User: The target is an HTH bat-type domain-containing protein from Sulfolobaceae: MEKLSLISADLVHPDCWTERTEKYLVNVKLLSQQFSDDKFFVSKVLILGKDSRNLIDELKNFKGVKINKLYCLDEDSFVMDFIYPRYNSVSSLFYDTNSIVISHRIVDGIEKWKIIASSSMVSHILEKLENTTNLIDFKEINLKKLERLLDKLTDRNLSFLKIAHKQGLFDYPKRKTLLSLSKELGIKPNTLLYHIRKSESSLLEILIDEYYSLL

The starting design is a 94-residue minibinder: MTEFEFDNILSLIIEIIDGYDAGDKAAFDQAEQELYDALRDYKDEYGADDFYDEFTRMFGQAIGLANAGEPDAHEKKALEMMSLALKKFREDNS

Predicted complex (target, then binder):
Amino acid sequence: MEKLSLISADLVHPDCWTERTEKYLVNVKLLSQQFSDDKFFVSKVLILGKDSRNLIDELKNFKGVKINKLYCLDEDSFVMDFIYPRYNSVSSLFYDTNSIVISHRIVDGIEKWKIIASSSMVSHILEKLENTTNLIDFKEINLKKLERLLDKLTDRNLSFLKIAHKQGLFDYPKRKTLLSLSKELGIKPNTLLYHIRKSESSLLEILIDEYYSLL
Amino acid sequence: MTEFEFDNILSLIIEIIDGYDAGDKAAFDQAEQELYDALRDYKDEYGADDFYDEFTRMFGQAIGLANAGEPDAHEKKALEMMSLALKKFREDNS
């Protein structure tokens, strides 16, 4: 069974669209991504703030960004569905290392990532981030501490994460696919992914409390 | 409503729109089922009966408009649903 690490990384990605958020009073966060093409990926982001329209107007002409659709929730709130190149992207690094993105937020030109990765891939991820981005902060929390914490919790909210981990969903090379595990559990792949991400979100809250209490 | 729950609800509404626009019945039906499952889980976890009832009523209206062949009205209703979710998220985190 592969050991897991929680990674928190803050970075600036030069020449990426995310850098342009520095000029605007906006908060951007990742909603979802699809990697069905070897040159491009689809991303959906929530854009909030007074300058959301101004950011979007700039991104319409940003090299590499192809906006598929814009959803206007109100005058300061949008969902942007767009295509972006995989080349040298941080998103593709995490996809290619079989990592799970828990959250990705962009504010003031800074990308804030929280991911779960195989512990064996952490050095590779760090090296790639150091070579392709201006890495501001990088933290690794070994999941042996996390496994002890998980043993203290009721299993209900975390059962799918524990099952996915034991079945090798997070292994590199992968021992189990999302599709095959979902078939074995008798649920749809998107339903399985939802529960894994919900469990990871609950886990992050607990880890923050554990980390805070140790200070 | 946590940020994760809000993000998931938004994503599912978008998947429903995408499925409808593409004429992909399987994708539409799958996203619809996942949305109801997510809303039911949210209701059960927080006792959020009023939000569940309002949201599912709006979704039924959106389905009715789509079945009537009114795609602009369907999308406008979906935007109202996303805005309702955003309002709930803001209220819970302000």

How does it sit on the target?

Advisor: All structures and outcomes here are computed predictions, plausible but untested by experiment. The binder lays helices 1 and 4 across the target's strands. On helix 1, Phe6 rests against target Leu46, Ile14 against Lys44, Tyr71 and Val79, and Ile17 against Tyr71. On helix 4, Leu79, Met82 and Leu86 cover target Tyr71 and Leu73.

Salt bridges border this patch: binder Glu3 pairs with target Lys29 and Arg105, binder Glu75 with Lys69, and binder Arg90 with Asp74.

User: Would Glu3Tyr be a step backward for this binder?

Advisor: Yes, predicted binding worsens sharply. Glu3 offers a negative charge to target Lys29 and Arg105, and tyrosine cannot replace those salt bridges. That loss probably explains why the candidate has no reliable placement on the target.

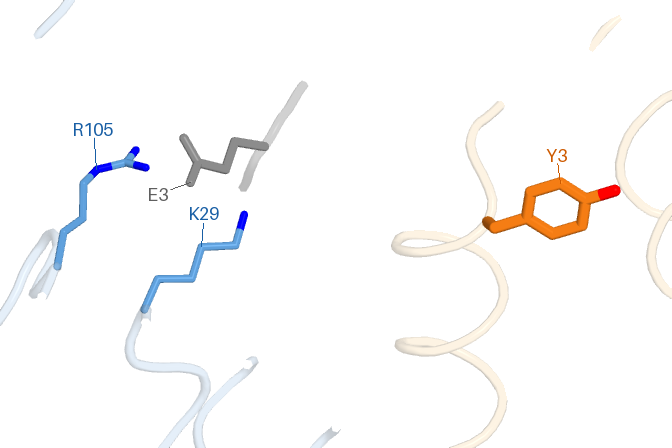
Glu3Tyr is overlaid on the parent's pose near target Lys29 and Arg105, with the old side chain gray, the new one orange and target residues blue. The close-ups each come from a single predicted structure, whose polar contacts are dashed; the description keeps to bonds found in a majority of the models.

User: Rate Glu3Tyr, Asp7Tyr, Asn8Leu and Asp18Tyr as a combined modification.

Advisor: Very harmful, by prediction. In the parent sequence, binder Glu3 and Asp7 both pair with target Lys29, Asn8 touches target Tyr194, and Asp18 lies near the like charge of target Asp81. The candidate settles into no trustworthy pose. Glu3Tyr is damaging enough alone that the other substitutions cannot be judged.

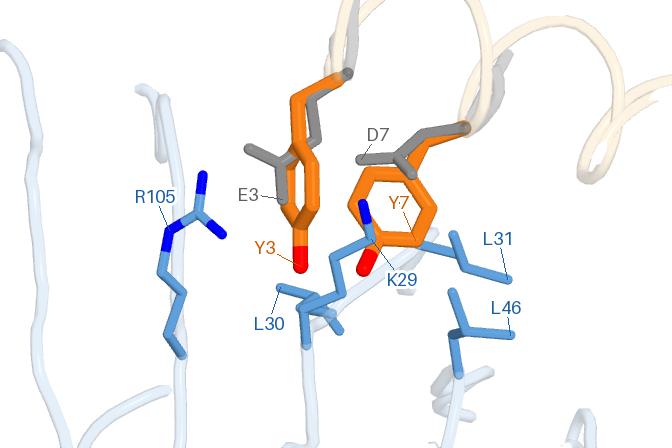
Asp7Tyr and Glu3Tyr are overlaid on the parent's pose beside target Lys29, Leu31 and Arg105.

User: Weaker or stronger: the binder with Leu79Val?

Advisor: Much stronger, as modelled. Both side chains sit against target Tyr71 from helix 4, while over on helix 1, binder Ser11 gains a hydrogen bond to the backbone of target Leu31. The smaller valine may let the helices seat more comfortably on the strands. This candidate becomes the parent sequence.

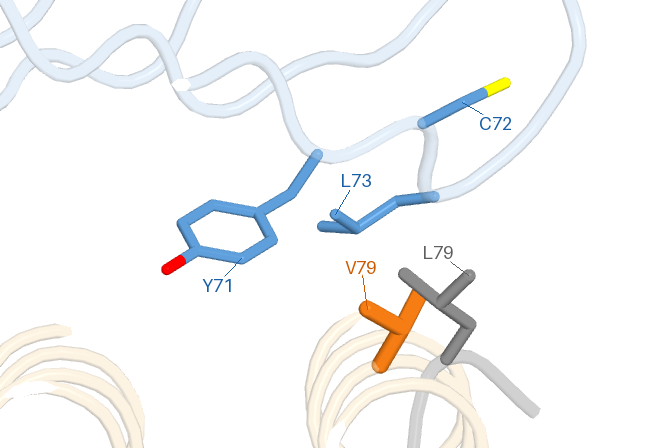
Leu79Val is shown with target Tyr71, Cys72 and Leu73.

User: Judge the Arg90Phe variant: does binding drop?

Advisor: Yes, it is predicted to drop steeply. Arg90, on helix 4, forms a salt bridge with target Asp74 and a hydrogen bond to Ser77. Phenylalanine can make neither and only grazes target Leu48, apparently a poor trade.

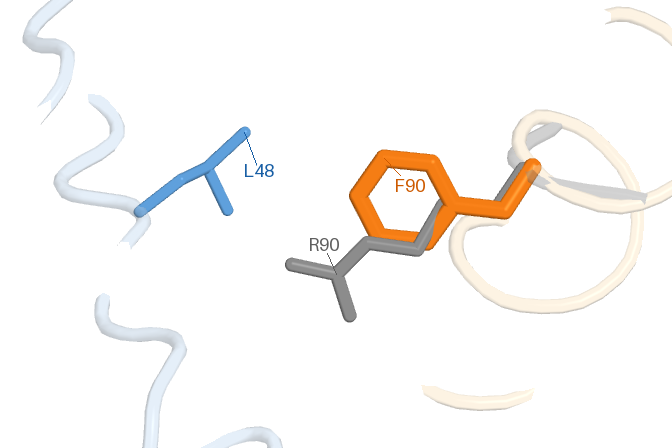
Arg90Phe appears near target Leu48, with the parent overlaid on the new pose.

User: Does Leu10Trp help or hurt?

Advisor: It hurts predicted binding badly. Leu10, on helix 1, nestles against target Leu31 and Leu46, whereas the tryptophan candidate finds no dependable pose. Both residues are hydrophobic, so the likely trouble is a ring too large for the space.

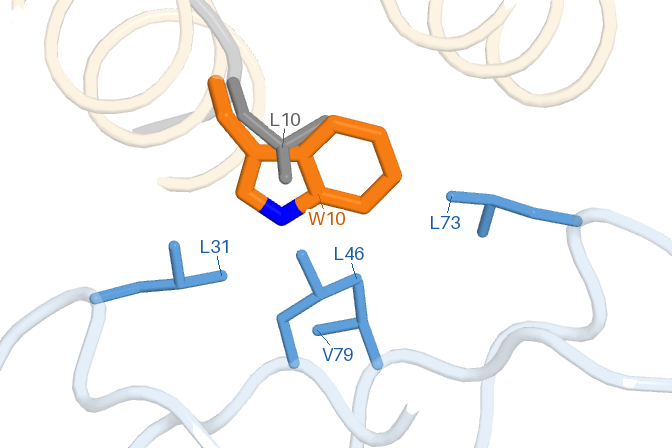
Leu10Trp is overlaid on the parent's pose among target Leu31, Leu46, Leu73 and Val79.

User: Any binding benefit from Glu75Asp?

Advisor: None, it is a predicted liability. Glu75, on helix 4, pairs with target Lys69 and leans on Tyr71. Aspartate keeps the salt bridge but loses the ring contact, and the pose shifts. Glutamate's extra methylene seems to matter even with the charge preserved.

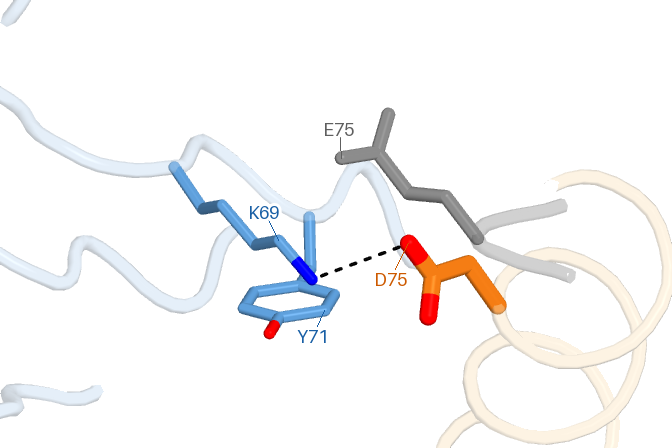
Glu75Asp is shown with target Lys69 and Tyr71.

User: Would Ile17Met, Glu75Asp, Val79Trp and Met82Ile together be a step backward?

Advisor: Yes, computed binding worsens greatly. Binder Trp79 spreads over target Tyr71, Cys72 and Leu73, but Met17 now only brushes Tyr71, Ile82 leaves that ring, and Asp75 has no lasting partner. Despite some gains elsewhere, binder Phe6, Ser11 and Leu86 also lose contacts. The bulky tryptophan may wedge its neighbors away, though its effect is not isolated, and Glu75Asp already hurts alone.

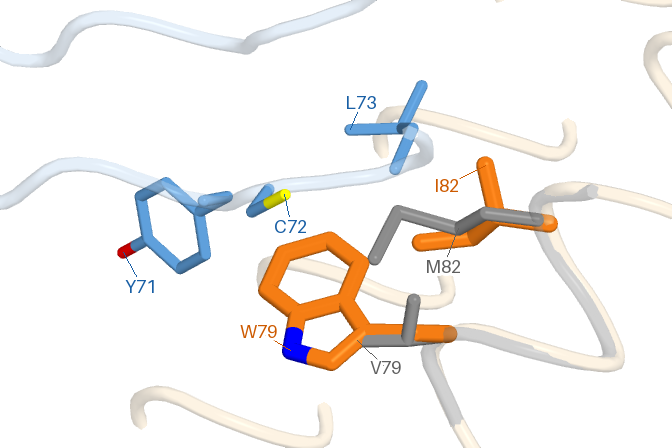
Val79Trp and Met82Ile appear with target Tyr71, Cys72 and Leu73, with the parent overlaid on the new pose.

User: How would you rate Gln33Arg?

Advisor: Neutral, according to the prediction. Neither side chain at this helix 2 position keeps hold of the target, so the added charge has no evident partner there. Binder Ser11 loses its hydrogen bond to target Leu31 at no apparent cost. The parent sequence keeps Gln33.

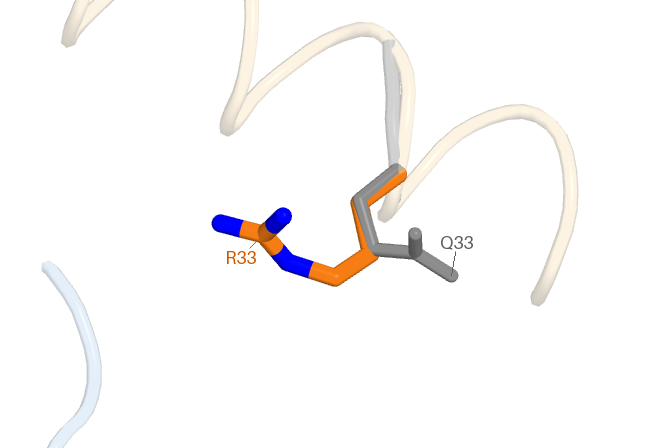
Gln33Arg is shown with the parent overlaid on the new pose and no target residue near enough to draw.

User: Is the binder weaker or stronger with Phe4Asp?

Advisor: Weaker, as predicted from the structure. In the current parent sequence, Phe4 on helix 1 only skims target Ile102, while aspartate makes a hydrogen bond to target Ser201. These contacts do not explain the decline.

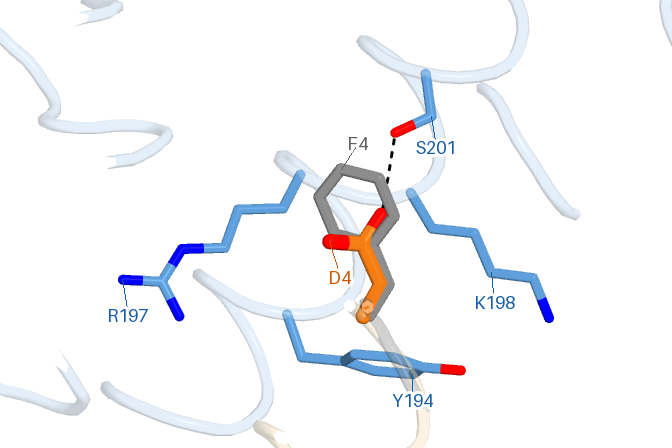
Phe4Asp appears with target Tyr194, Arg197, Lys198 and Ser201, with the parent overlaid on the new pose.

User: Judge Pro71Ala in the binder: does binding drop?

Advisor: No, predicted binding climbs. Neither residue makes a steady contact with the target, but binder Ser83, further along helix 4, now packs against target Leu73. Proline restricts the backbone and lacks an amide hydrogen, so alanine may let the helix settle differently. Pro71Ala joins Leu79Val in the parent sequence.

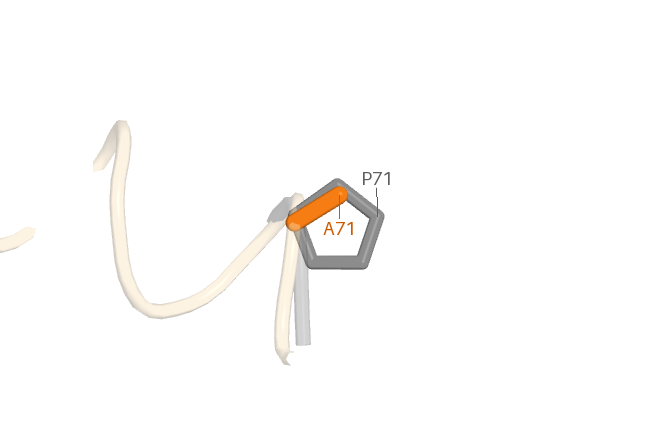
Pro71Ala is shown with the parent overlaid on the new pose and no target residue within drawing range.

User: Do Glu5Ile, Leu12Ala, Ile17Phe and Ser83Glu together help or hurt?

Advisor: They hurt, with a large predicted loss. Binder positions 5 and 12 have little contact before or after. Phe17 loses isoleucine's contact with target Tyr71, and Glu83 still touches target Leu73 but lacks serine's hydrogen bond to its backbone. Binder Asp21 also parts from target Lys69, and Glu75 from Tyr71. New contacts, including binder Asp37 with target Thr191 and Tyr194, evidently fail to compensate. No single substitution can be blamed.

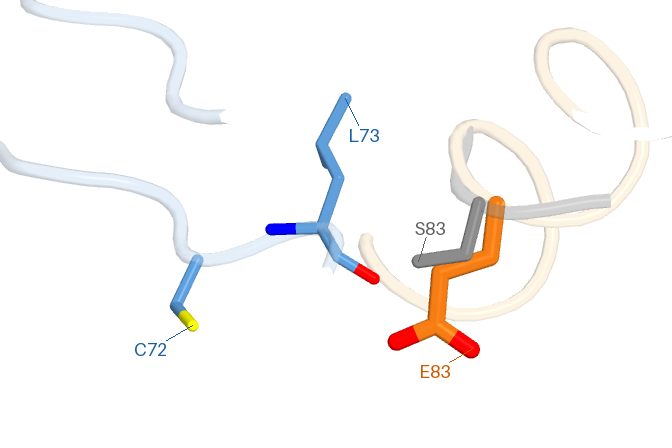
Ser83Glu is shown with target Cys72 and Leu73.

User: Any benefit from combining Glu3Gln, Ser11Tyr, Asp18Tyr and Ser83Tyr?

Advisor: None, the set is expected to be a serious liability. Binder Gln3 touches target Lys29 but forfeits the salt bridges. Tyr11 reaches target Ser32, where serine just brushes Leu31. Tyr18 trades a salt bridge with target Lys44 for packing there and a hydrogen bond to Asp81. Tyr83 lies against target Leu73 and Asp74 without the backbone hydrogen bond. Losing the charge at position 3 is a plausible contributor, given Glu3Tyr, but the effects cannot be separated.

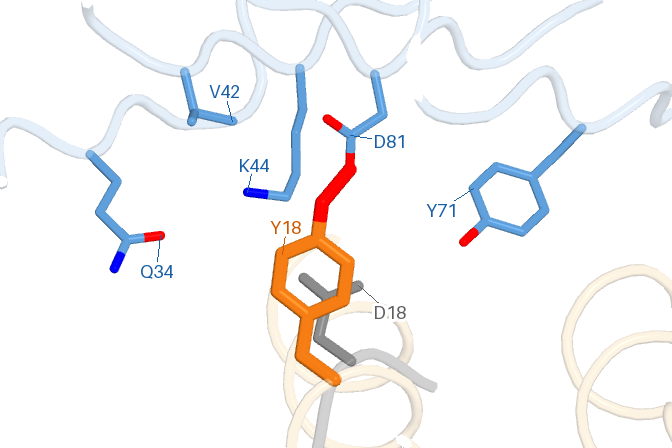
Asp18Tyr is shown with target residues including Lys44, Tyr71 and Asp81.

User: Would Leu86Gln set the binder back?

Advisor: No, the prediction is more like standing still. Leu86, on helix 4, contacts target Leu48 and Leu73. Glutamine keeps Leu73 and adds a hydrogen bond to target Ser77, which may offset the lost packing. The parent sequence retains leucine.

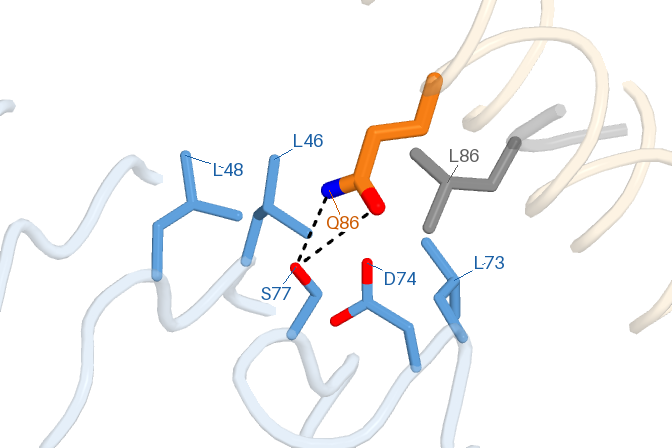
Leu86Gln is shown with target residues including Leu48, Leu73 and Ser77.

User: Rate Phe4Gln, Asp7Met, Ser11Val and Ile14Leu as a group.

Advisor: Beneficial, by prediction. All lie on helix 1, and the pose shifts. Met7 gives up aspartate's salt bridge with target Lys29 but lies along both Lys29 and Leu31. Val11 sits against target Leu31, which serine hardly reaches. Leu14 contacts target Lys44, Tyr71 and Val79, where this parent's isoleucine meets only Lys44. Gln4 abandons the contacts Phe4 makes in this parent with target Tyr194, Arg197 and Lys198.

Broader nonpolar coverage of the strands probably outweighs the losses, though the credit belongs to the group. All four substitutions enter the parent sequence.

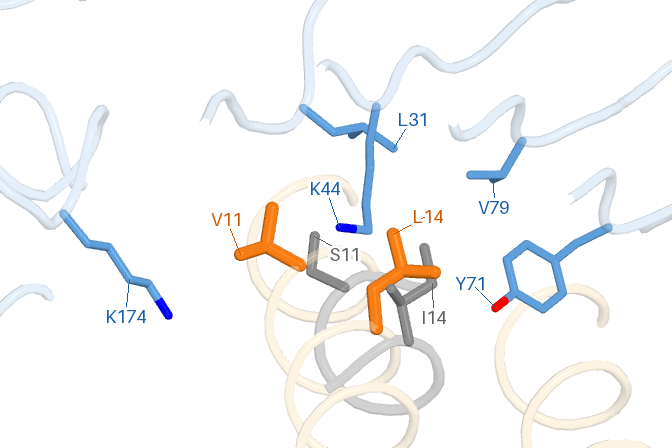
Ile14Leu and Ser11Val are shown with target residues including Leu31, Lys44, Tyr71 and Val79.

User: Weaker or stronger with Glu3Asp?

Advisor: Neither, as modelled. The shorter aspartate still forms salt bridges with target Lys29 and Arg105, suggesting that charge matters more than reach here. The same shortening at binder position 75 costs a packing contact. The parent sequence keeps Glu3.

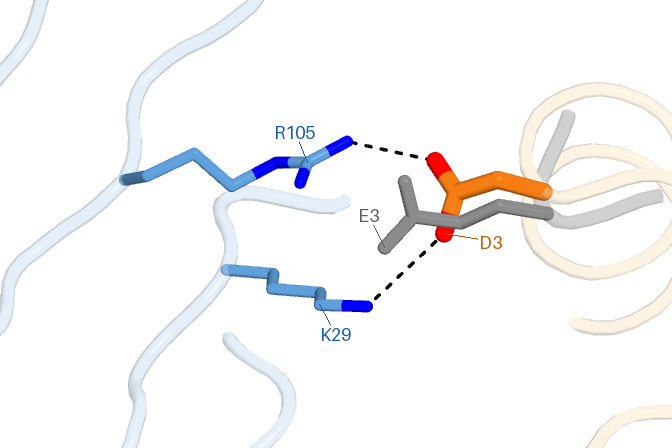
Glu3Asp is shown with target Lys29 and Arg105.

User: Which candidate ranks best overall?

Advisor: The one carrying Phe4Gln, Asp7Met, Ser11Val, Ile14Leu, Pro71Ala and Leu79Val. It is predicted to bind far better than the start, with a confidently modelled interface.

Its sequence is: MTEQEFMNILVLILEIIDGYDAGDKAAFDQAEQELYDALRDYKDEYGADDFYDEFTRMFGQAIGLANAGEADAHEKKAVEMMSLALKKFREDNS

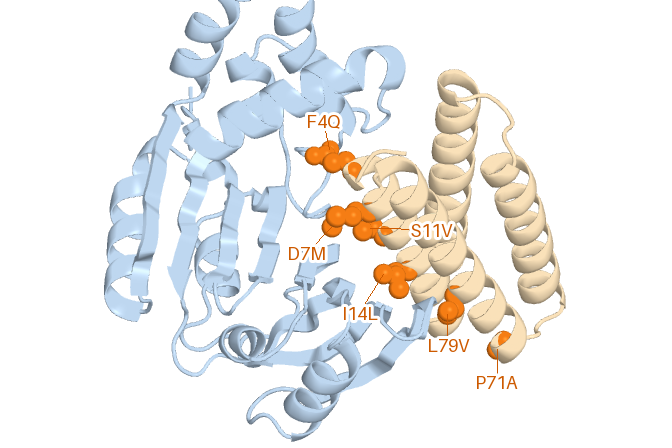
The whole complex shows the target in pale blue and the binder in pale orange, with side chains that differ from the start as orange spheres.

User: What does this target want from a binder?

Advisor: The predictions favor a nonpolar face of moderately sized side chains across the target's strands. On helix 1, Phe6, Met7, Leu10 and Val11 cover target Leu31 and Leu46, while Leu14 and Ile17 reach target Tyr71. On helix 4, compact Val79, Met82 and Leu86 cover target Tyr71 and Leu73, with glutamine tolerated at 86. Alanine is preferred to proline at binder position 71.

Around that face, they favor matched polar partners: an acidic residue at binder position 3 for target Lys29 and Arg105, glutamate at 75 for target Lys69 and Tyr71, and arginine at 90 for target Asp74 and Ser77. Binder Ser83 looks worth keeping for its hydrogen bond, although its replacements appear only in combinations.

They disfavor swapping the charges at binder positions 3 and 90 for aromatic rings, shortening Glu75, placing aspartate at 4, and adding bulk at 10 or 79.